Client: The site I'm interested in has a phenylalanine on a loop, right beside a proline. It belongs to the S1 motif domain of Thermus thermophilus polyribonucleotide nucleotidyltransferase.

The target sequence is: GEIYEGTVTRITPFGAFISLFPGTEGLLHISQIAPGRVERVEDHLKVGDVIKVKVHRIDERGKIDLIRP

The starting nanobody, numbered sequentially rather than by an antibody scheme, is: EVQLVESGGGQVETGGSLRLSCQASGSTSGIEIMAWFRQRPGKEREFVATIDVFDGDATYGSSVKGRFTISRDNAKSTVYLQMNSLKPEDTAVYYCYAFSPTSESWGQGTQVTVSS

In silico complex, binder last:
Amino acid sequence: GEIYEGTVTRITPFGAFISLFPGTEGLLHISQIAPGRVERVEDHLKVGDVIKVKVHRIDERGKIDLIRP
Amino acid sequence: EVQLVESGGGQVETGGSLRLSCQASGSTSGIEIMAWFRQRPGKEREFVATIDVFDGDATYGSSVKGRFTISRDNAKSTVYLQMNSLKPEDTAVYYCYAFSPTSESWGQGTQVTVSS
Repeated sequence: GEIYEGTVTRITPFGAFISLFPGTEGLLHISQIAPGRVERVEDHLKVGDVIKVKVHRIDERGKIDLIRP
Repeated sequence: EVQLVESGGGQVETGGSLRLSCQASGSTSGIEIMAWFRQRPGKEREFVATIDVFDGDATYGSSVKGRFTISRDNAKSTVYLQMNSLKPEDTAVYYCYAFSPTSESWGQGTQVTVSS
């Protein structure tokens, strides 16, 4: 449930990768970028943006799923 | 390089079902996410569903949640889209997509037509 400020490192058609700390990245899925329908990730985010995110879950392999607070 | 081949498209009446398949070949060991997108006539391509290749976690677009199911067969590098309760609004070309840290690949698309 912690809130982090992360930096967008990569944009894909299905979401954005967000760096939380050096060596630690999470995925902000397109369905979680904003309220309502988001048609294109790049309409809302660009590489280098600093945004607030929450950790939704961390899987057994350490992959981090993010949501917007 | 990854090649993606979709199949299973066709014509179906409102309320019907179809199952799409997407076979990945080539350098498939690095694929982390597979997904379906669709392009409706006159519209931009839109997100339908994703699946995490390792744990099977799936995410859906709001217009298809509850009606469509994405699944995978890791032994065959194949992803499926089960489409139930189809509506005329689901008429589109459906594209398979595969993501790895080093590459992204798109299929050529399969047409789904839902008639009233």

How do they meet?

Consultant: All structures and binding effects here are computed estimates, untested by experiment. The target's P13 and F14 form a hydrophobic patch covered by binder I33, F37, Y97, F99 and W106. Target H29 meets binder F47, T50 and T59, while target R10, R37, R40 and R57 pair with acidic binder side chains.

Client: How does D57F, in CDR2, alter the interaction?

Consultant: The predicted interaction is about the same. A salt bridge to target R57 becomes aromatic packing, and repulsion from target D65 disappears, so the effects may cancel. Binder T50 also loses its hydrogen bond to target H29 and gains contact with F14. The parent sequence stays.

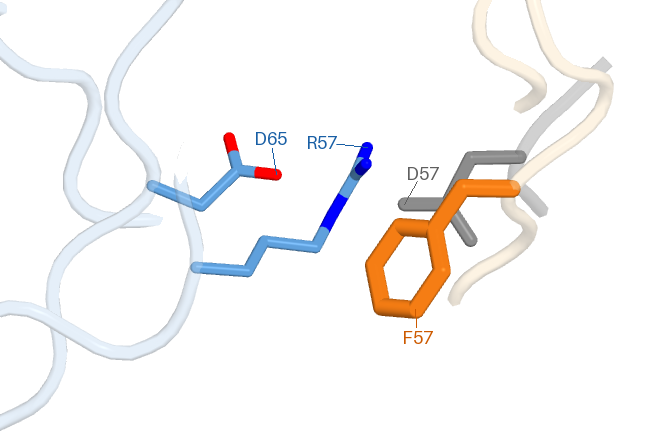
D57F beside target R57 and D65, with the old side chain gray, the new one orange and target residues blue. In every panel, a dashed line is a polar contact in that particular model; some don't hold up in repeat predictions, and the text doesn't count them.

Client: Is D52T in CDR2 with Y97D in CDR3 a gain, a loss or neutral?

Consultant: A large predicted loss, with no reliable placement of the binder. Binder D52 sits near target D59, and Y97 covers target P13 and F14. Burying a charge against that patch is probably costly, though neither edit is isolated.

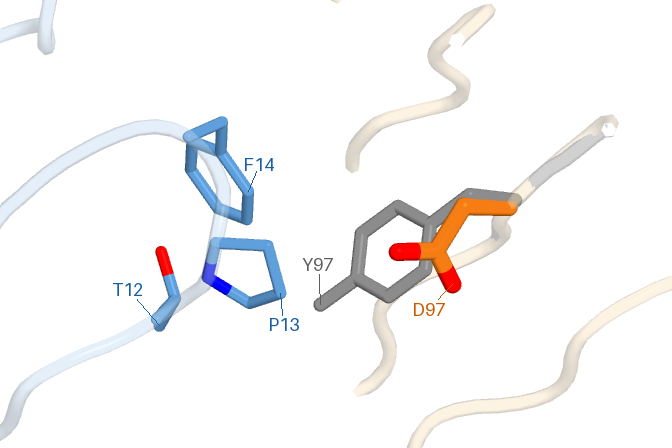
Y97D laid onto the parent's pose, with target T12, P13 and F14.

Client: Would P101Q in CDR3 hurt the binder's grip?

Consultant: No, modelled binding holds steady, and the edit is not kept. Both residues hydrogen-bond to target R10 through the backbone, which may explain the tolerance.

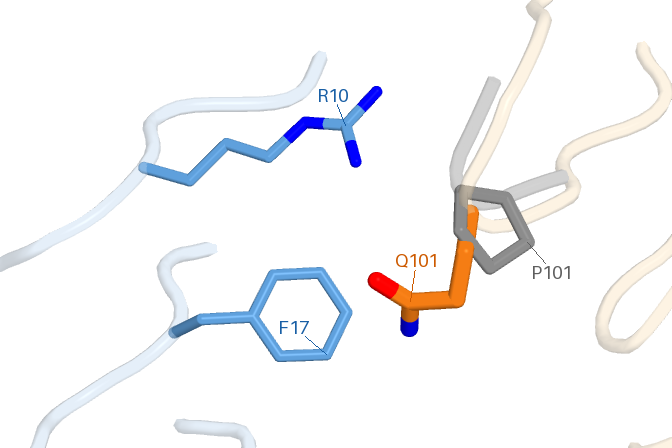
P101Q with target R10 and F17.

Client: What is your verdict on T50N with D55N, both in CDR2?

Consultant: Favourable; predicted binding goes up. Binder N50 keeps the hydrogen bond to target H29. Binder N55 gives up a salt bridge to target R57 and only grazes D59, E60 and R61, but a neutral amide plausibly suits those acidic neighbours better. This mutant becomes the parent sequence.

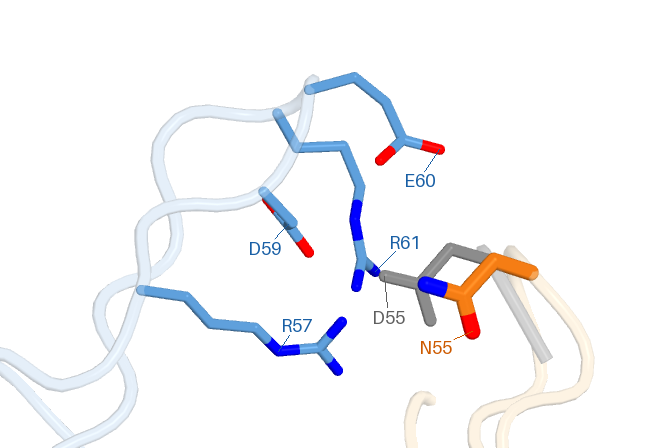
D55N with target R57, D59, E60 and R61.

Client: What do E32L in CDR1 and E104V in CDR3 do together?

Consultant: The computed interaction is greatly diminished, leaving no dependable bound arrangement. In the parent sequence, E32 pairs with target K63 and E104 with target R10. Hydrophobic replacements cannot make either salt bridge, a likely cause.

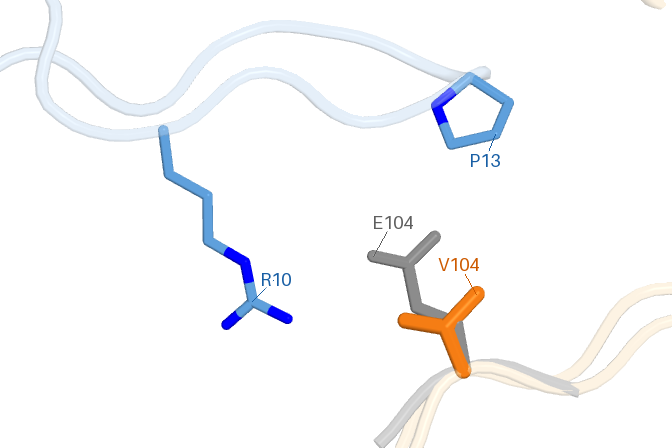
E104V laid onto the parent's pose, with target R10 and P13.

Client: How would you label T59L in CDR2 with Y97N?

Consultant: A large loss in the prediction, and the pose is uncertain. Binder T59 rests against target H29, and Y97 against P13 and F14. A small polar asparagine probably covers that patch poorly, but the leucine could contribute too.

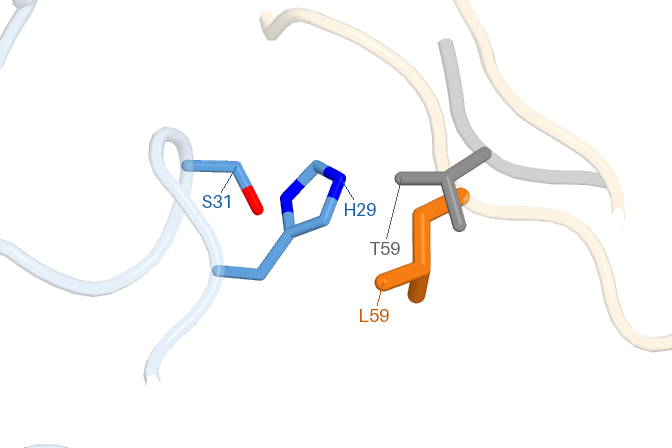
T59L with target H29 and S31.

Client: Would E32Y alone weaken the hold?

Consultant: Yes, it is expected to weaken binding sharply, with no convincing complex. Tyrosine cannot replace the salt bridge to target K63, and its bulk may also fit badly.

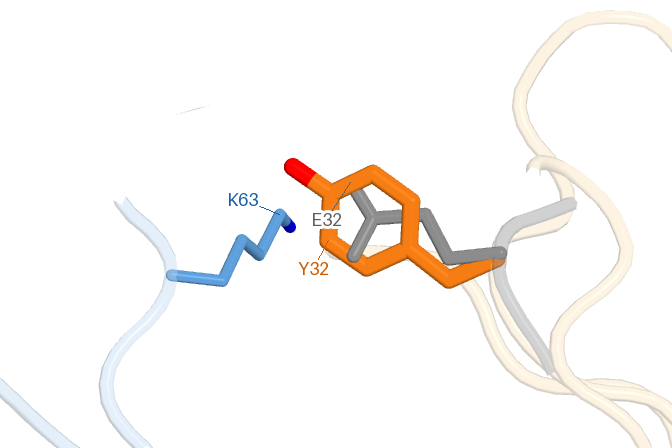
E32Y laid onto the parent's pose, with target K63.

Client: How do you judge I33L in CDR1 combined with D57F?

Consultant: Favourably; modelled binding rises. Leucine, like isoleucine, lies against target F14. Binder F57 packs against target R57 in place of the salt bridge, and binder N55 gains a hydrogen bond to target D59. D57F alone is neutral in the starting design, hinting that leucine helps, but the backgrounds differ. Both edits enter the parent sequence.

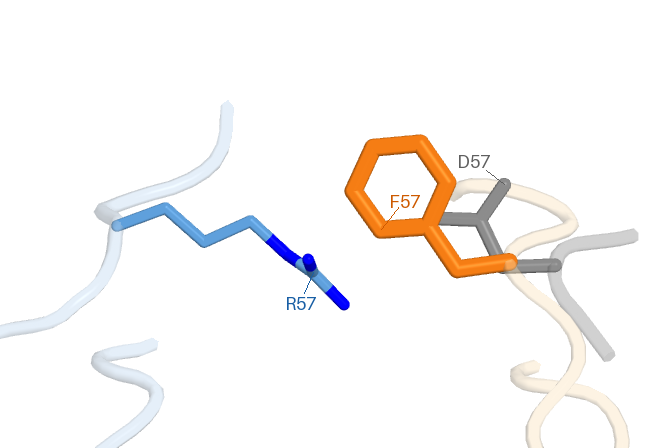
D57F with target R57.

Client: How does T59K change the interaction?

Consultant: The predicted interaction is enhanced. Lysine retains the contact with target H29 and adds a salt bridge to target D65. Its long chain and charged tip seem to serve both neighbours, and it joins the parent sequence.

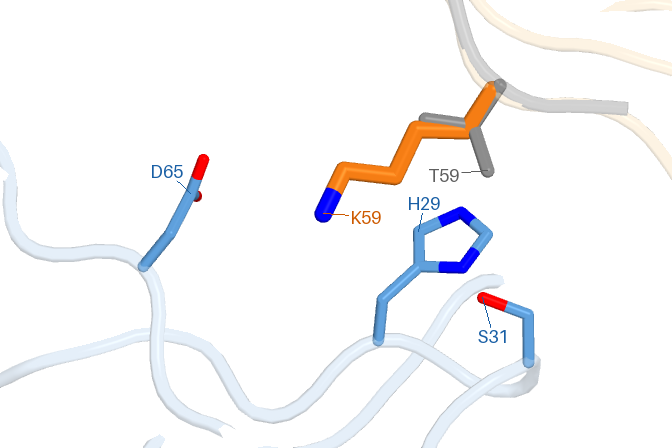
T59K with target H29, S31 and D65.

Client: Gain, loss or neutral for Y97I?

Consultant: A large computed loss, without a trustworthy pose. Isoleucine is hydrophobic, so that property alone appears insufficient. Target P13 and F14 probably favour tyrosine's broad, flat ring.

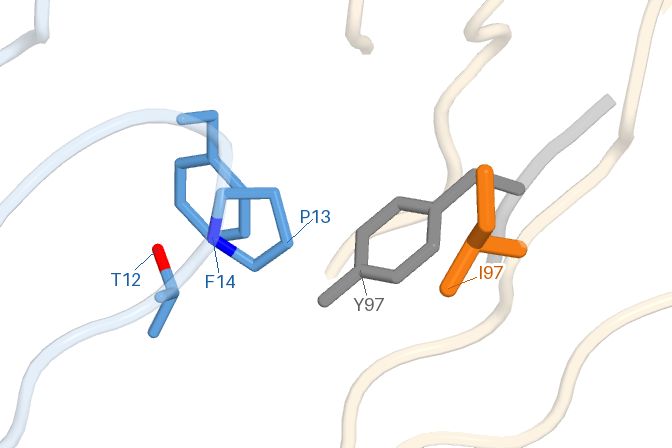
Y97I with target T12, P13 and F14.

Client: Would Y97L with P101W hurt the grip?

Consultant: Yes, predicted binding is much weaker. Yet binder L97 still touches target P13 and F14, W101 keeps the backbone bond to target R10 and reaches F17, and binder E104 gains contact with target P13. These contacts do not explain the drop.

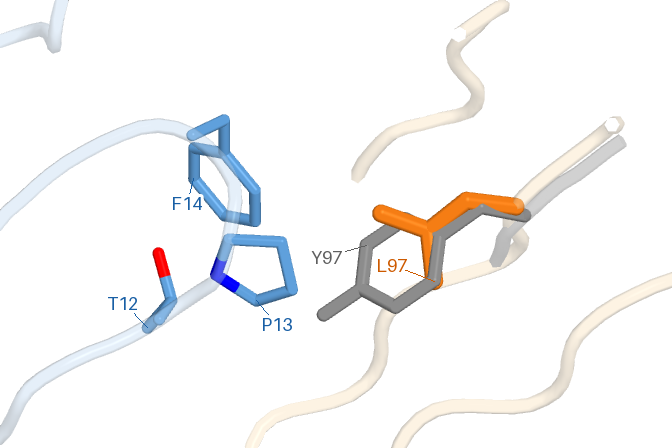
Y97L with target T12, P13 and F14.

Client: What verdict does E32A with F54R, in CDR2, get?

Consultant: Strongly unfavourable; expected binding falls and the placement becomes unreliable. Binder E32 only brushes target K63 in this parent sequence, while F54 lies along target D59, E60 and R61. Losing that ring's packing may matter, but the edits' effects cannot be separated.

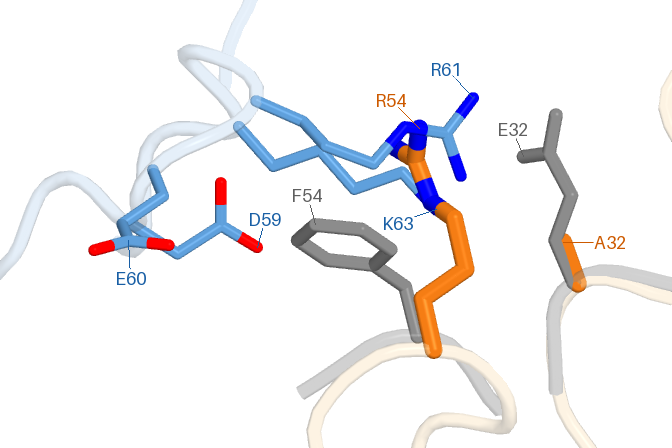
F54R and E32A laid onto the parent's pose, with target D59, E60, R61 and K63.

Client: What effect does S100K in CDR3 have?

Consultant: It leaves the modelled interaction essentially unaltered. Either side chain only skims target R10, so this position seems peripheral. Binder E44 also comes near the like-charged target E39, without evident cost. The parent sequence keeps serine.

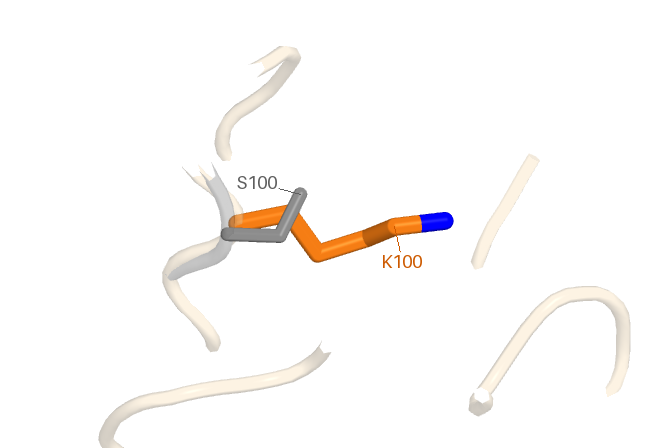
S100K, with no target residue close enough to be drawn.

Client: Which label fits D52N with F99V in CDR3?

Consultant: A large predicted loss, with no well-defined complex. Binder F99 spans target R10, T12, F14 and F17, a surface valine is probably too small to cover. Any relief from removing binder D52's charge near target D59 fails to compensate, and that edit might itself do harm.

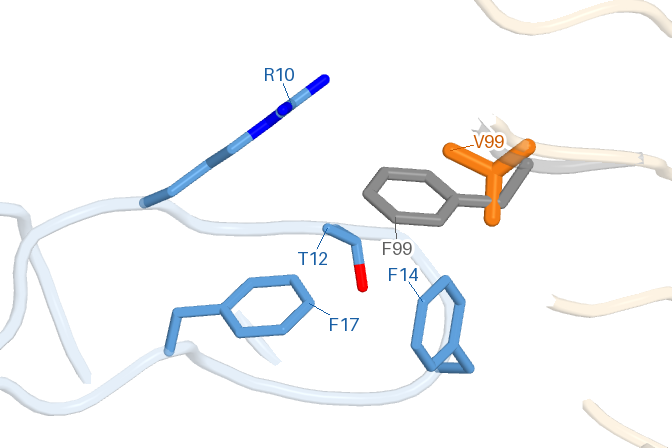
F99V laid onto the parent's pose, with target R10, T12, F14 and F17.

Client: Would D52Q with P101L loosen the hold?

Consultant: Yes, severely in the prediction, and the pose is unresolved. Binder P101 bonds to target R10 through its backbone and tolerates glutamine in the starting design, so suspicion falls on replacing D52, despite its proximity to target D59. It might support the CDR2 loop's shape, though leucine could also be responsible.

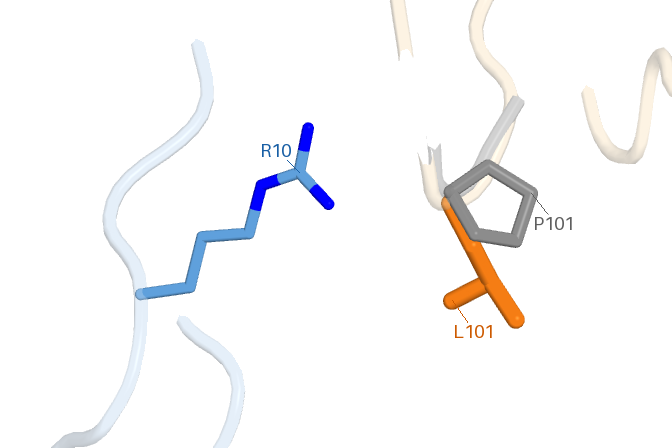
P101L laid onto the parent's pose, with target R10.

Client: And the verdict on the reversion N50T?

Consultant: Unfavourable; computed binding goes down. Threonine keeps the hydrogen bond to target H29 and even adds packing there, so the contacts offer no explanation. This single edit does show a predicted preference for asparagine in this background.

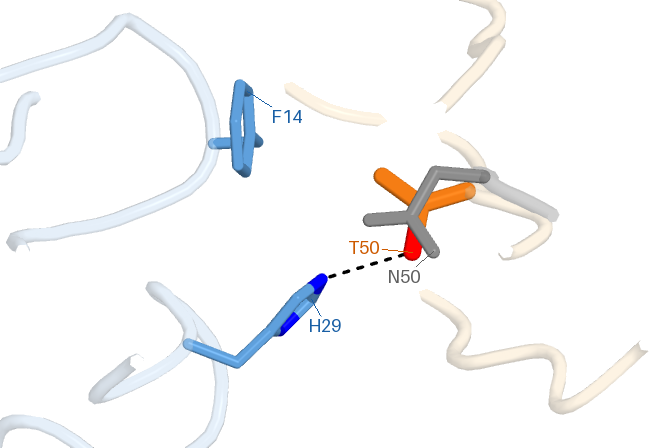
N50T with target F14 and H29.

Client: How does N50S with F57N alter the interaction?

Consultant: The predicted interaction is diminished. Serine still hydrogen-bonds to target H29, but binder N57 makes only glancing contact with target R57 and D65. Losing the ring's packing against the arginine is a plausible cost, as is shortening binder residue 50.

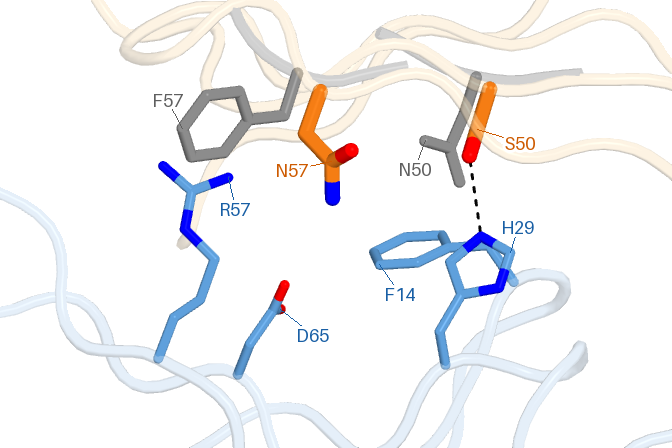
N50S and F57N with target F14, H29, R57 and D65.

Client: Which design comes out best overall?

Consultant: The parent sequence carrying I33L, T50N, D55N, D57F and T59K. It is predicted to bind far better than the start, with a confidently modelled interface.

Its sequence is: EVQLVESGGGQVETGGSLRLSCQASGSTSGIELMAWFRQRPGKEREFVANIDVFNGFAKYGSSVKGRFTISRDNAKSTVYLQMNSLKPEDTAVYYCYAFSPTSESWGQGTQVTVSS

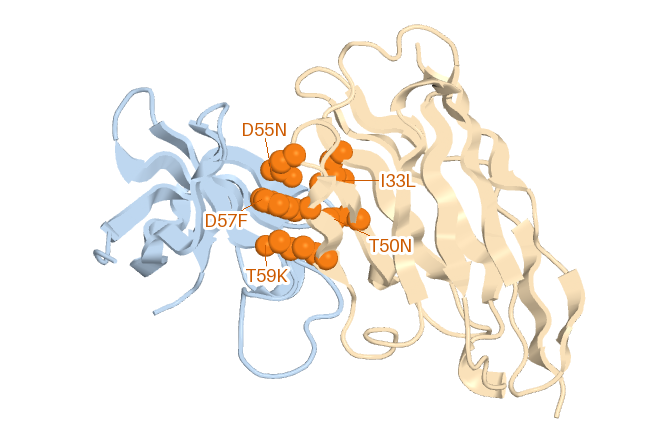
The final complex, with the target pale blue, the binder pale orange and side chains that differ from the start as orange spheres.

Client: So what does this target want from a binder?

Consultant: The predictions favour aromatic cover around target P13 and F14, from binder Y97 and F99, supported by L33, F37 and W106. Binder E44, E46 and E104 supply acids for target R40, R37 and R10, respectively.

Around target H29, they favour binder N50's hydrogen-bonding amide alongside F47, and a lysine at 59 that also reaches target D65. The best design puts binder F54 and a neutral N55 against the target's D59 to R61 stretch, and F57 against target R57.

They argue against aliphatic or small polar residues at binder 97, and against tyrosine at 32. Be wary of replacing binder D52, F54, F99 or E104, although that evidence comes only from paired edits.